# Side-chain requirements for a nanobody against an actinomycete luciferase family protein

A surface of helices rich in alanine, glycine and aliphatic residues offers a binder few polar side chains to recognize. Binding there has to draw on close nonpolar fit, exposed backbone groups and scattered charges. Such is the site addressed here by a 120-residue nanobody (VHH), on a luciferase family protein from Actinomycetes, or possibly one domain of it. All structures and binding effects below come from computation, not from measurement.

Target sequence: MSDDHGDVLWEAFVIALLAVGPVAERRSRYGDKPALFTASREIAHMEAPGVIDLRITRAGWRQVQEHFSGDPAVRRDPSRRDWIELHVSSSADLDRLGGLLAAALAANS

Starting nanobody sequence: QVQLQESGGGLVQAGGSLRLSCAASGSTSNINVMGWYRQAPGKQRELVAHSVSDGRTRYADSVKGRFTISRDNAKNTVYLQMNSLKPEDTAVYYCNAWRFSSGIRLESYWGQGTQVTVSS

Modelled complex:
Amino acid sequence: MSDDHGDVLWEAFVIALLAVGPVAERRSRYGDKPALFTASREIAHMEAPGVIDLRITRAGWRQVQEHFSGDPAVRRDPSRRDWIELHVSSSADLDRLGGLLAAALAANS
Amino acid sequence: QVQLQESGGGLVQAGGSLRLSCAASGSTSNINVMGWYRQAPGKQRELVAHSVSDGRTRYADSVKGRFTISRDNAKNTVYLQMNSLKPEDTAVYYCNAWRFSSGIRLESYWGQGTQVTVSS
Repeated sequence: MSDDHGDVLWEAFVIALLAVGPVAERRSRYGDKPALFTASREIAHMEAPGVIDLRITRAGWRQVQEHFSGDPAVRRDPSRRDWIELHVSSSADLDRLGGLLAAALAANS
Repeated sequence: QVQLQESGGGLVQAGGSLRLSCAASGSTSNINVMGWYRQAPGKQRELVAHSVSDGRTRYADSVKGRFTISRDNAKNTVYLQMNSLKPEDTAVYYCNAWRFSSGIRLESYWGQGTQVTVSS
């Protein structure tokens, strides 16, 4: 059975990203999972319930890392190059991530 | 700050219709997404519909074909036309709005909720 809590958090993430800028929901090119695309590329997908991979790029991360590197929802592995992992447990996690989402949209437009 | 004022809830017979309204006031620039959630007793709050300022909409599967969300961007008001109501639609309906102008934080806002009761 699908985790209904994870689907709710993905819906909240989609709404949060749409609040910042234009994206379209499609199936991920990386597997059978929901994803969000800018006009140019896949920018996010749900890896597991409440776990979202976001394409920030190395350049985009450098612009925002001072504010977000210590955020408990944000997991950065430098070896992953352009992607970060977001661990979202509630909509409050998304509220404080607006600047990170905006940087990701800007980096992938 | 943004304030959301809901109206239009009430008691209606199954098969009937209601129209909910939600007006945003205060600092209303850059409200990019407005929508409706509902919560029935003992259940989690669920998305009903949302409207993006560019005209795109999304609906929960359970309401597609029966509910229509619309938005007046100039008035920062969102509407939910609910047709063919069923007892399962009984819930408190909450207006929600998301604002982002710049900076670090998204701003999300919720109304107080309006009760919709559908009797058989």

Numbering is sequential along each chain and follows no antibody scheme. At the start, the nanobody's three binding loops (CDR1 to CDR3) surround the target helix bearing Ile15, Leu18 and Ala19, and CDR3 also runs along target residues Asp95 to Ala102. All replacements are in the binder, and each design is built from and compared with the baseline, the best design up to that point.

## The CDR3 backbone contact and its neighbours

One would expect the p.Gly103Leu variant to bind the target much more weakly than the baseline. Binder Gly103, in CDR3, only grazes target Gly98 and Gly99, and with leucine no reliable complex emerges. Glycine allows backbone angles unfavourable to other residues, so the loop may need it for shape more than for contact.

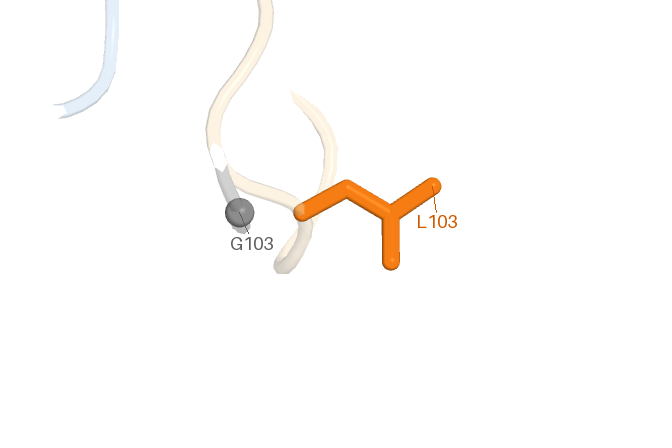
Close-up of p.Gly103Leu, with no target residue near enough to draw; in all close-ups the old side chain is gray, the new one orange and target residues blue. In every panel, a dashed line is a polar contact in that particular model; the text goes by what most predictions agree on, which may be fewer bonds.

For p.Ile104Leu, the prediction is better binding. Both residues pack against target His67 and Phe68 and form backbone hydrogen bonds with target Gly98 and Gly99. The contacts do not explain the gain, although moving the side-chain branch away from the backbone may ease the fit. Leu104 enters the baseline.

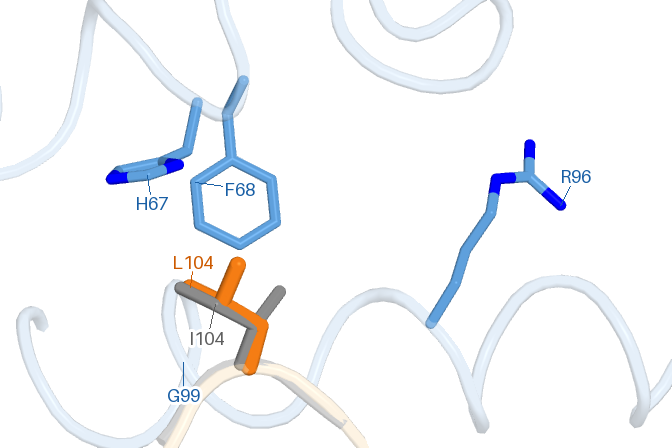
Close-up of p.Ile104Leu with target His67, Phe68, Arg96 and Gly99.

After p.Leu106Phe, modelled binding deteriorates sharply. Binder Leu106 lies between two target helices, touching Ala16 and Val20 on one and Asp95 and Gly98 on the other, and its backbone bonds to that of Asp95. The phenylalanine variant has no dependable binding position, which suggests that a rigid ring fits this space poorly.

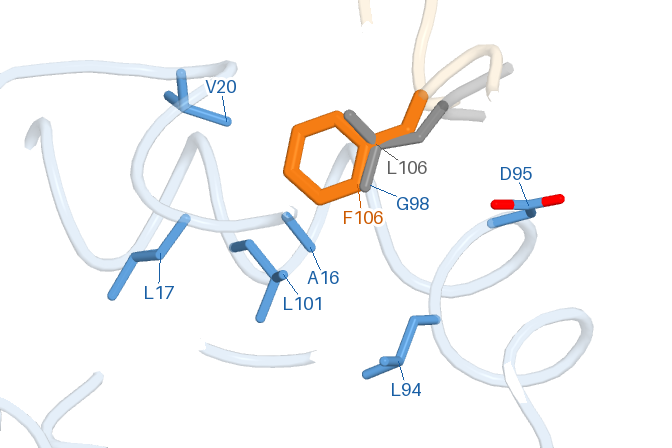
Close-up of p.Leu106Phe with target Ala16, Val20, Asp95, Gly98 and neighbouring residues.

Carrying p.Asn32His + p.Leu104Arg, the binder is predicted to attach far less firmly. In the baseline, CDR1 residue Asn32 packs on target Ala19 and hydrogen-bonds to its backbone, while Leu104 meets target His67 and Phe68. The variant's placement is uncertain. A charge against that aromatic patch is a plausible cost, but the histidine may also contribute.

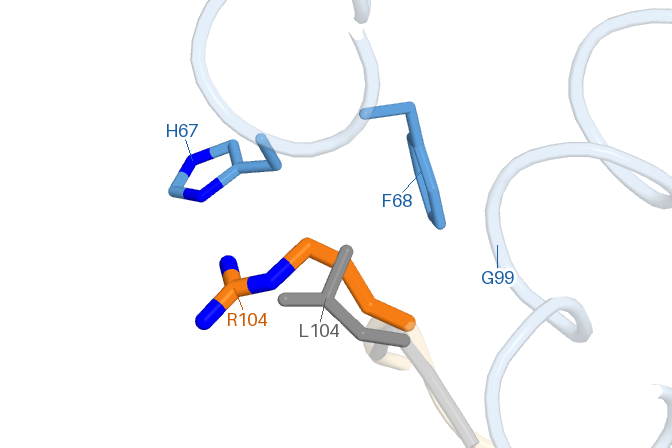
Close-up of p.Leu104Arg with target His67, Phe68 and Gly99.

## The CDR3 flanks and CDR2

In mutant p.Phe100Tyr + p.Ser108Glu, computed binding is roughly preserved. Tyr100 keeps the phenylalanine's packing on target Val20, Gly98 and Ala102, and binder Gly103 gains a backbone hydrogen bond with target Gly99. However, Glu108 puts a negative charge near target Asp95, which the serine only brushes in this baseline. These effects may cancel or may each be small, and neither replacement is retained.

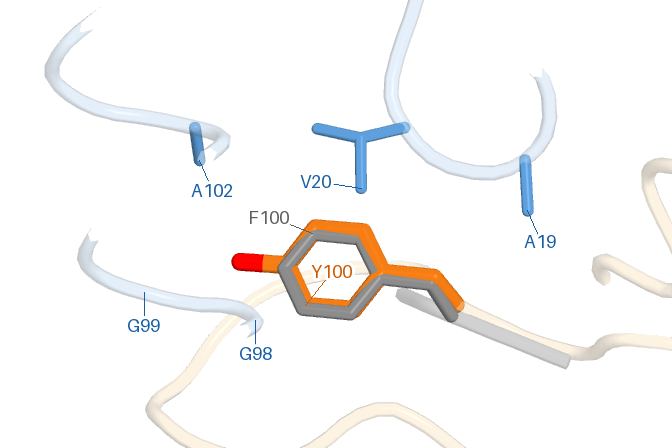
Close-up of p.Phe100Tyr with target Ala19, Val20, Gly98, Gly99 and Ala102.

Predicted binding by the p.Arg58Asp + p.Gly103Ala + p.Arg105Tyr variant trails the baseline by a wide margin. In CDR2, aspartate removes the salt bridge from Arg58 to target Glu25. Ala103 makes no steady contact, and Tyr105 keeps the arginine's packing on target Arg96 but not on Asp95. Losing two positive charges near acidic residues could explain the drop, as could losing the glycine.

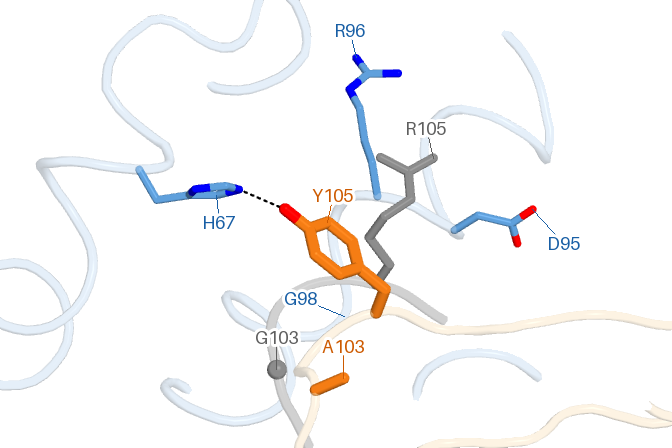
Close-up of p.Arg105Tyr + p.Gly103Ala with target His67, Asp95, Arg96 and Gly98.

One would expect the p.Leu104Tyr + p.Arg105Lys variant to bind much less tightly than the baseline. The leucine's contacts with target His67 and Phe68 and the arginine's with Asp95 and Arg96 give way to an unresolved arrangement. Lysine keeps the charge, so the bulk of tyrosine or the loss of arginine's flat guanidinium group may be responsible.

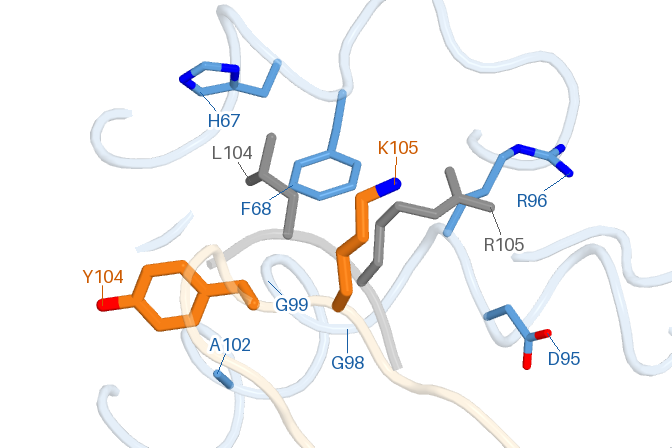
Close-up of p.Leu104Tyr + p.Arg105Lys, laid onto the baseline pose, with target His67, Phe68, Asp95, Arg96 and neighbouring residues.

With p.His50Phe + p.Gly103Asn, the likely result is worse binding. In CDR2, Phe50 packs on target Ile15 and Leu18, which histidine touches only lightly. Asn103 makes no lasting contact, however, and its neighbour Leu104 loses target His67, Phe68 and the backbone bond to Gly98. A disturbed CDR3 apparently outweighs the added packing, consistent with the earlier replacements of Gly103.

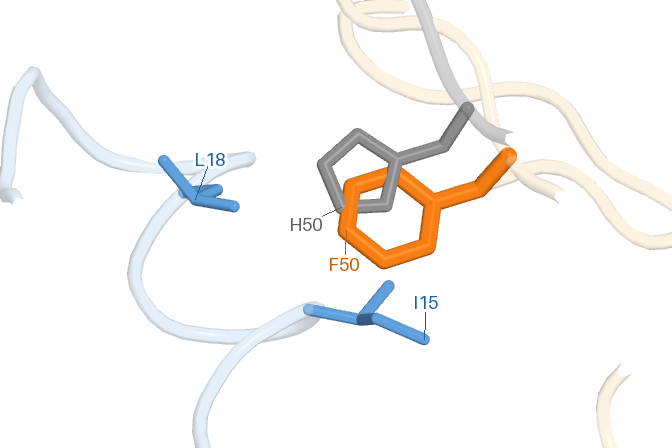
Close-up of p.His50Phe with target Ile15 and Leu18.

## Around target Ala19 and across to CDR3

After p.Ser29Phe + p.Asn32Arg + p.Trp98Tyr, modelled binding improves. Binder position 29 has no steady target contact before or after. Arg32 reaches further than asparagine, lying along target Ala19, Val20 and Gly21 and hydrogen-bonding to the backbone of Leu18 instead of Ala19. Arginine suits such a helix end, where backbone carbonyls tend to be exposed.

In CDR3, Tyr98 keeps the tryptophan's packing on target Ile15, Ala16 and Ala19 and adds packing and a hydrogen bond with Asp95. Binder Phe100 gains target Gly99, while binder Leu106 loses target Val20. The gain cannot be assigned to one replacement, and all three enter the baseline.

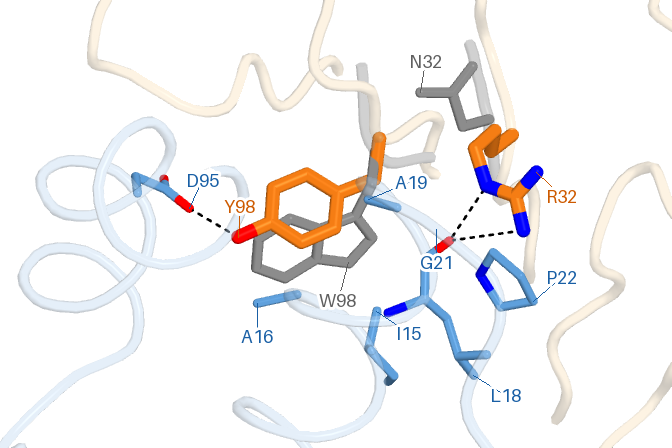
Close-up of p.Trp98Tyr + p.Asn32Arg with target Ile15, Ala16, Leu18, Ala19, Gly21, Pro22 and Asp95.

Carrying p.Tyr98Asn + p.Arg105Ser + p.Ser108Gly, the binder is expected to attach far less firmly. All three CDR3 side chains shrink, removing the ring that spans target Ile15 to Asp95, the packing on target Arg96 and a marginal contact with Asp95. No credible complex remains, perhaps because too little surface is left to bury.

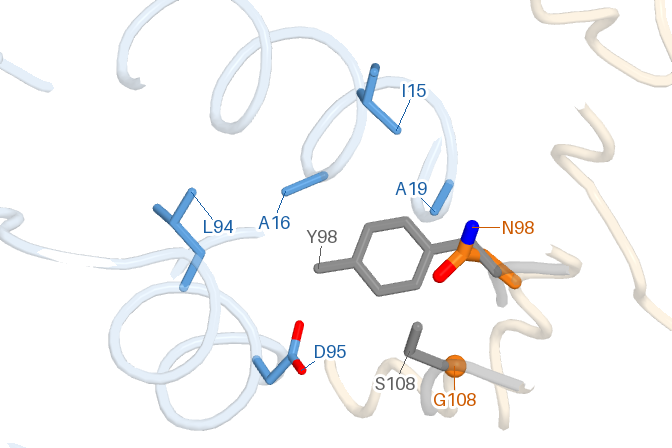
Close-up of p.Tyr98Asn + p.Ser108Gly, laid onto the baseline pose, with target Ile15, Ala16, Ala19, Leu94 and Asp95.

In mutant p.Arg32Gln, computed binding is greatly diminished. Glutamine retains only target Ala19, losing the hydrogen bond to the Leu18 backbone and the packing on Val20 and Gly21. Binder Tyr98 also loses target Ala16 and Asp95. This single replacement shows that Arg32 matters in this baseline, probably through its reach and its charged, hydrogen-donating tip.

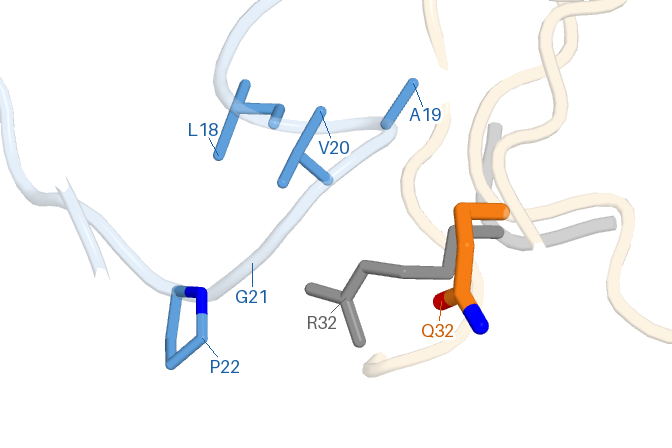
Close-up of p.Arg32Gln with target Leu18 through Pro22.

Predicted binding by the p.Gly103Asn + p.Leu104Val + p.Leu106Thr variant falls far below the baseline, and no well-defined complex forms. The two leucines supply packing on target His67, Phe68, Ala16 and Gly98, along with backbone hydrogen bonds. Shorter side chains probably underfill these sites, while the loss of binder Gly103 may again distort the loop.

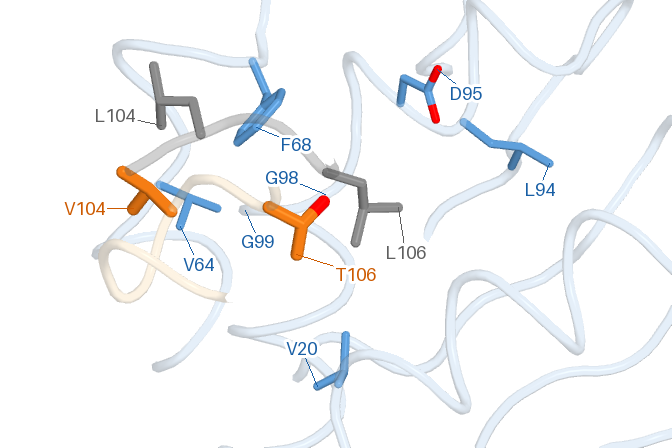
Close-up of p.Leu104Val + p.Leu106Thr with target Val20, Phe68, Asp95, Gly98 and neighbouring residues.

One would expect the p.Val33Ile + p.Arg58Tyr + p.Tyr98Thr variant to bind much more weakly than the baseline. It enlarges a CDR1 residue already resting on target Leu18 and Ala19, removes the charge paired with target Glu25, and takes the ring off target Ile15 and Ala19. Its position on the target is unreliable, and any of the three could be the cause.

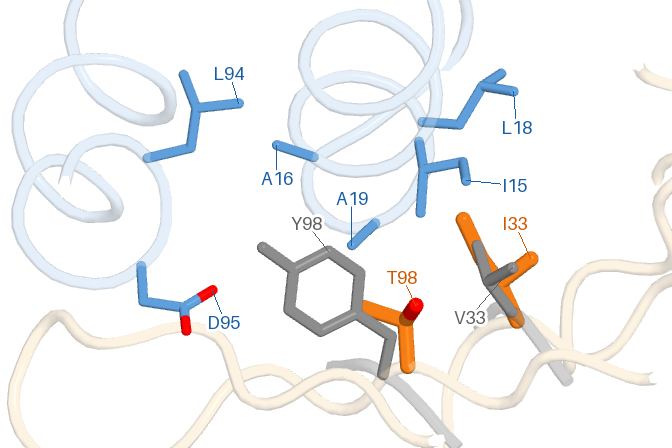
Close-up of p.Tyr98Thr + p.Val33Ile with target Ile15, Ala16, Leu18, Ala19, Leu94 and Asp95.

For p.Arg32Ile + p.Phe100Leu, the prediction is much worse binding, without a settled complex. Isoleucine cannot donate the side-chain hydrogen bond to target Leu18, and leucine lacks the flat face that covers target Val20, Gly98, Gly99 and Ala102. Since losing Arg32 alone is costly, this design says little about binder position 100.

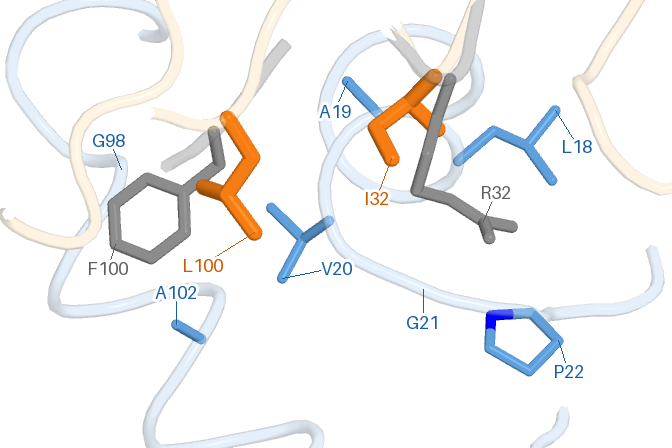
Close-up of p.Arg32Ile + p.Phe100Leu, laid onto the baseline pose, with target Leu18 through Pro22, Gly98 and Ala102.

## The space between the helices and its polar rim

After p.Arg56Asn + p.Leu106Ile, modelled binding improves. Ile106 keeps the leucine's contacts with target Ala16, Asp95 and Gly98, including the backbone bond, and restores packing on Val20. In CDR2, Asn56 gives up the arginine's hydrogen bond to the target Val23 backbone, and binder Tyr98 loses target Ala16 and Asp95, so those contacts appear dispensable. A better fit at position 106 is a plausible but unisolated cause. Both replacements enter the baseline.

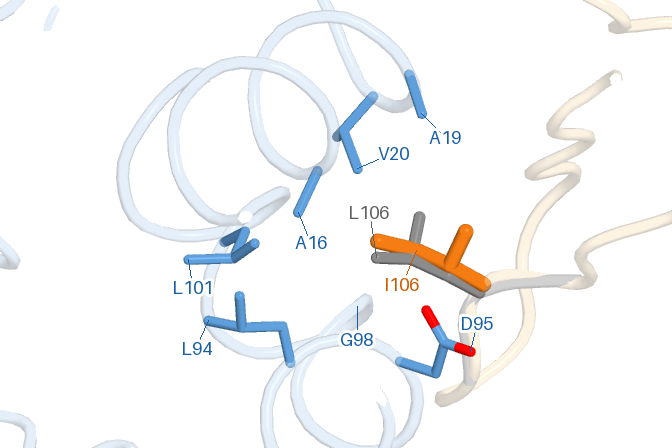
Close-up of p.Leu106Ile with target Ala16, Val20, Asp95, Gly98 and neighbouring residues.

Carrying p.Arg32His + p.Arg58Trp + p.Arg105Lys, the binder is predicted to attach far less firmly. The three arginines engage the target's Leu18 backbone, Glu25 and Arg96, respectively, and without them the binder finds no stable placement. Histidine is shorter and tryptophan cannot form a salt bridge, so both are likely liabilities, while the effect of lysine cannot be separated.

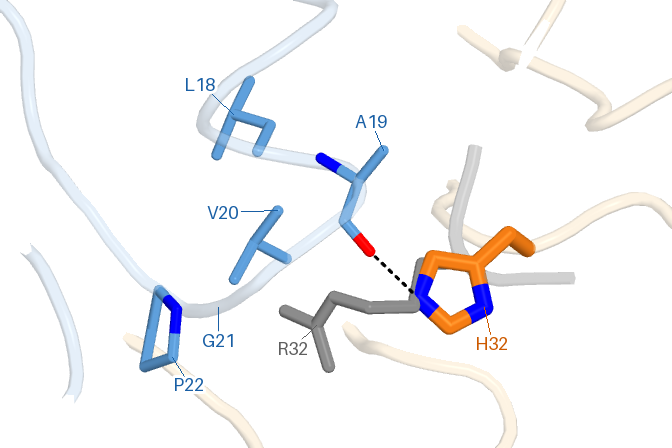
Close-up of p.Arg32His with target Leu18 through Pro22.

In mutant p.Ile106Ala, computed binding is severely diminished, and the binding position becomes uncertain. Alanine could still form the backbone bond to target Asp95, but a methyl group probably cannot fill the space among Ala16, Val20 and Gly98. Together with the phenylalanine result, this points to a narrow size preference.

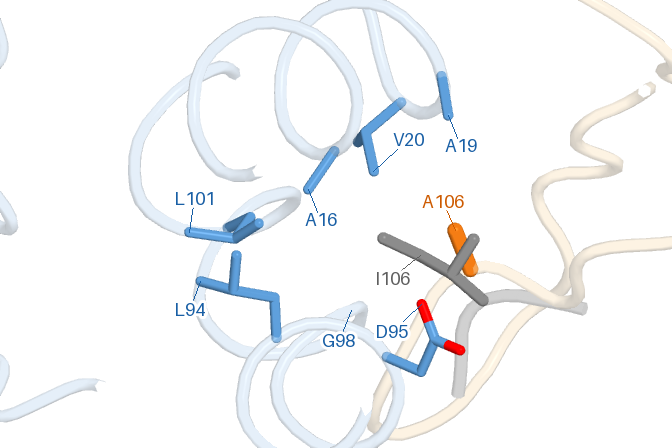
Close-up of p.Ile106Ala, laid onto the baseline pose, with target Ala16, Val20, Asp95, Gly98 and neighbouring residues.

Predicted binding by the p.His50Tyr + p.Leu104Val + p.Ile106Tyr variant lags far behind the baseline. Tyr50 adds target Leu18 to the Ile15 contact, and Val104 keeps the leucine's partners. Tyr106 adds target Ala19, Leu101 and a hydrogen bond to the Ala16 backbone, while binder Tyr98 regains target Ala16 and its bond to Asp95. These richer contacts do not explain the loss. Strain from a ring at position 106 or looser packing by valine may be involved.

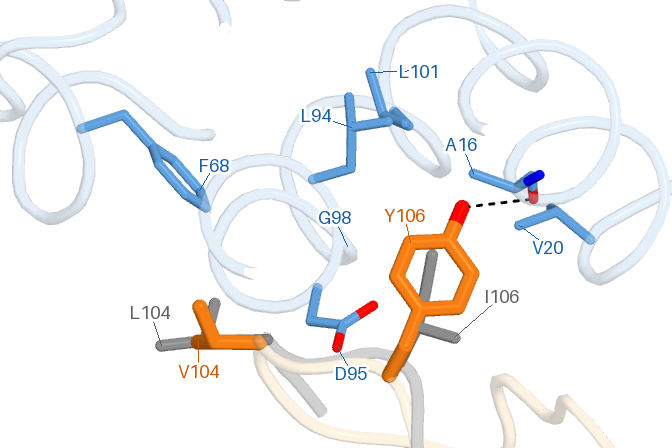
Close-up of p.Ile106Tyr + p.Leu104Val with target Ala16, Val20, Phe68, Asp95, Leu101 and neighbouring residues.

One would expect the p.Arg32Lys + p.His50Glu variant to bind much more weakly than the baseline. Lysine keeps the charge near the target Leu18 backbone but has a different hydrogen-bonding geometry, and glutamate places a charge where histidine packs on nonpolar target Ile15. Either could account for the absence of a trustworthy complex.

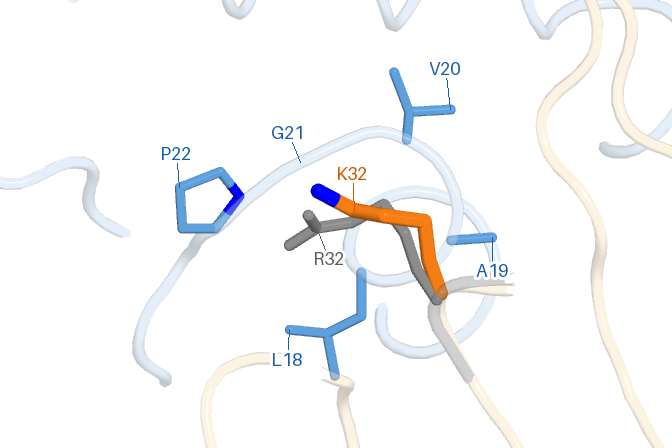
Close-up of p.Arg32Lys, laid onto the baseline pose, with target Leu18 through Pro22.

## The interface as a whole

The best design carries p.Ser29Phe + p.Asn32Arg + p.Arg56Asn + p.Trp98Tyr + p.Ile104Leu + p.Leu106Ile. It is predicted to bind far better than the starting nanobody, and its interface is modelled with confidence.

Final nanobody sequence: QVQLQESGGGLVQAGGSLRLSCAASGSTFNIRVMGWYRQAPGKQRELVAHSVSDGNTRYADSVKGRFTISRDNAKNTVYLQMNSLKPEDTAVYYCNAYRFSSGLRIESYWGQGTQVTVSS

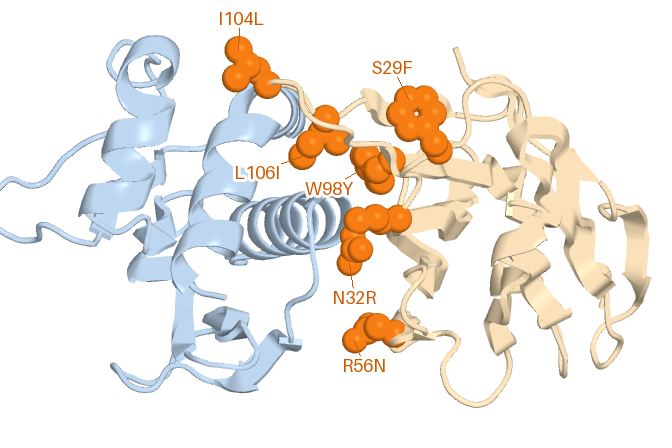
The final complex, with the target pale blue, the binder pale orange and side chains that differ from the start as orange spheres.

The predictions favor a CDR3 that bonds to the target backbone at Asp95, Gly98 and Gly99 and presents medium-sized aliphatic side chains. In the binder, this means leucine at 104 against target His67 and Phe68, isoleucine or leucine at 106 between the helices, and glycine at 103, apparently for loop shape. Aromatic rings at binder positions 98 and 100 cover the small target residues Ala19, Gly98 and Ala102, while binder Val33, Leu47, His50 and Val52 enclose target Ile15 and Leu18.

At the rim, the predictions favor binder Arg32 against the target Leu18 backbone. They also support keeping Arg58 opposite target Glu25 and Arg105 on target Arg96, although neither is tested alone. The changes to avoid are any side chain at 103, a ring or a very small residue at 106, and loss of Arg32. On weaker evidence from combined replacements, the same holds for small residues at 98 and charges against the nonpolar patches. Added contacts alone do not guarantee better predicted binding at this site.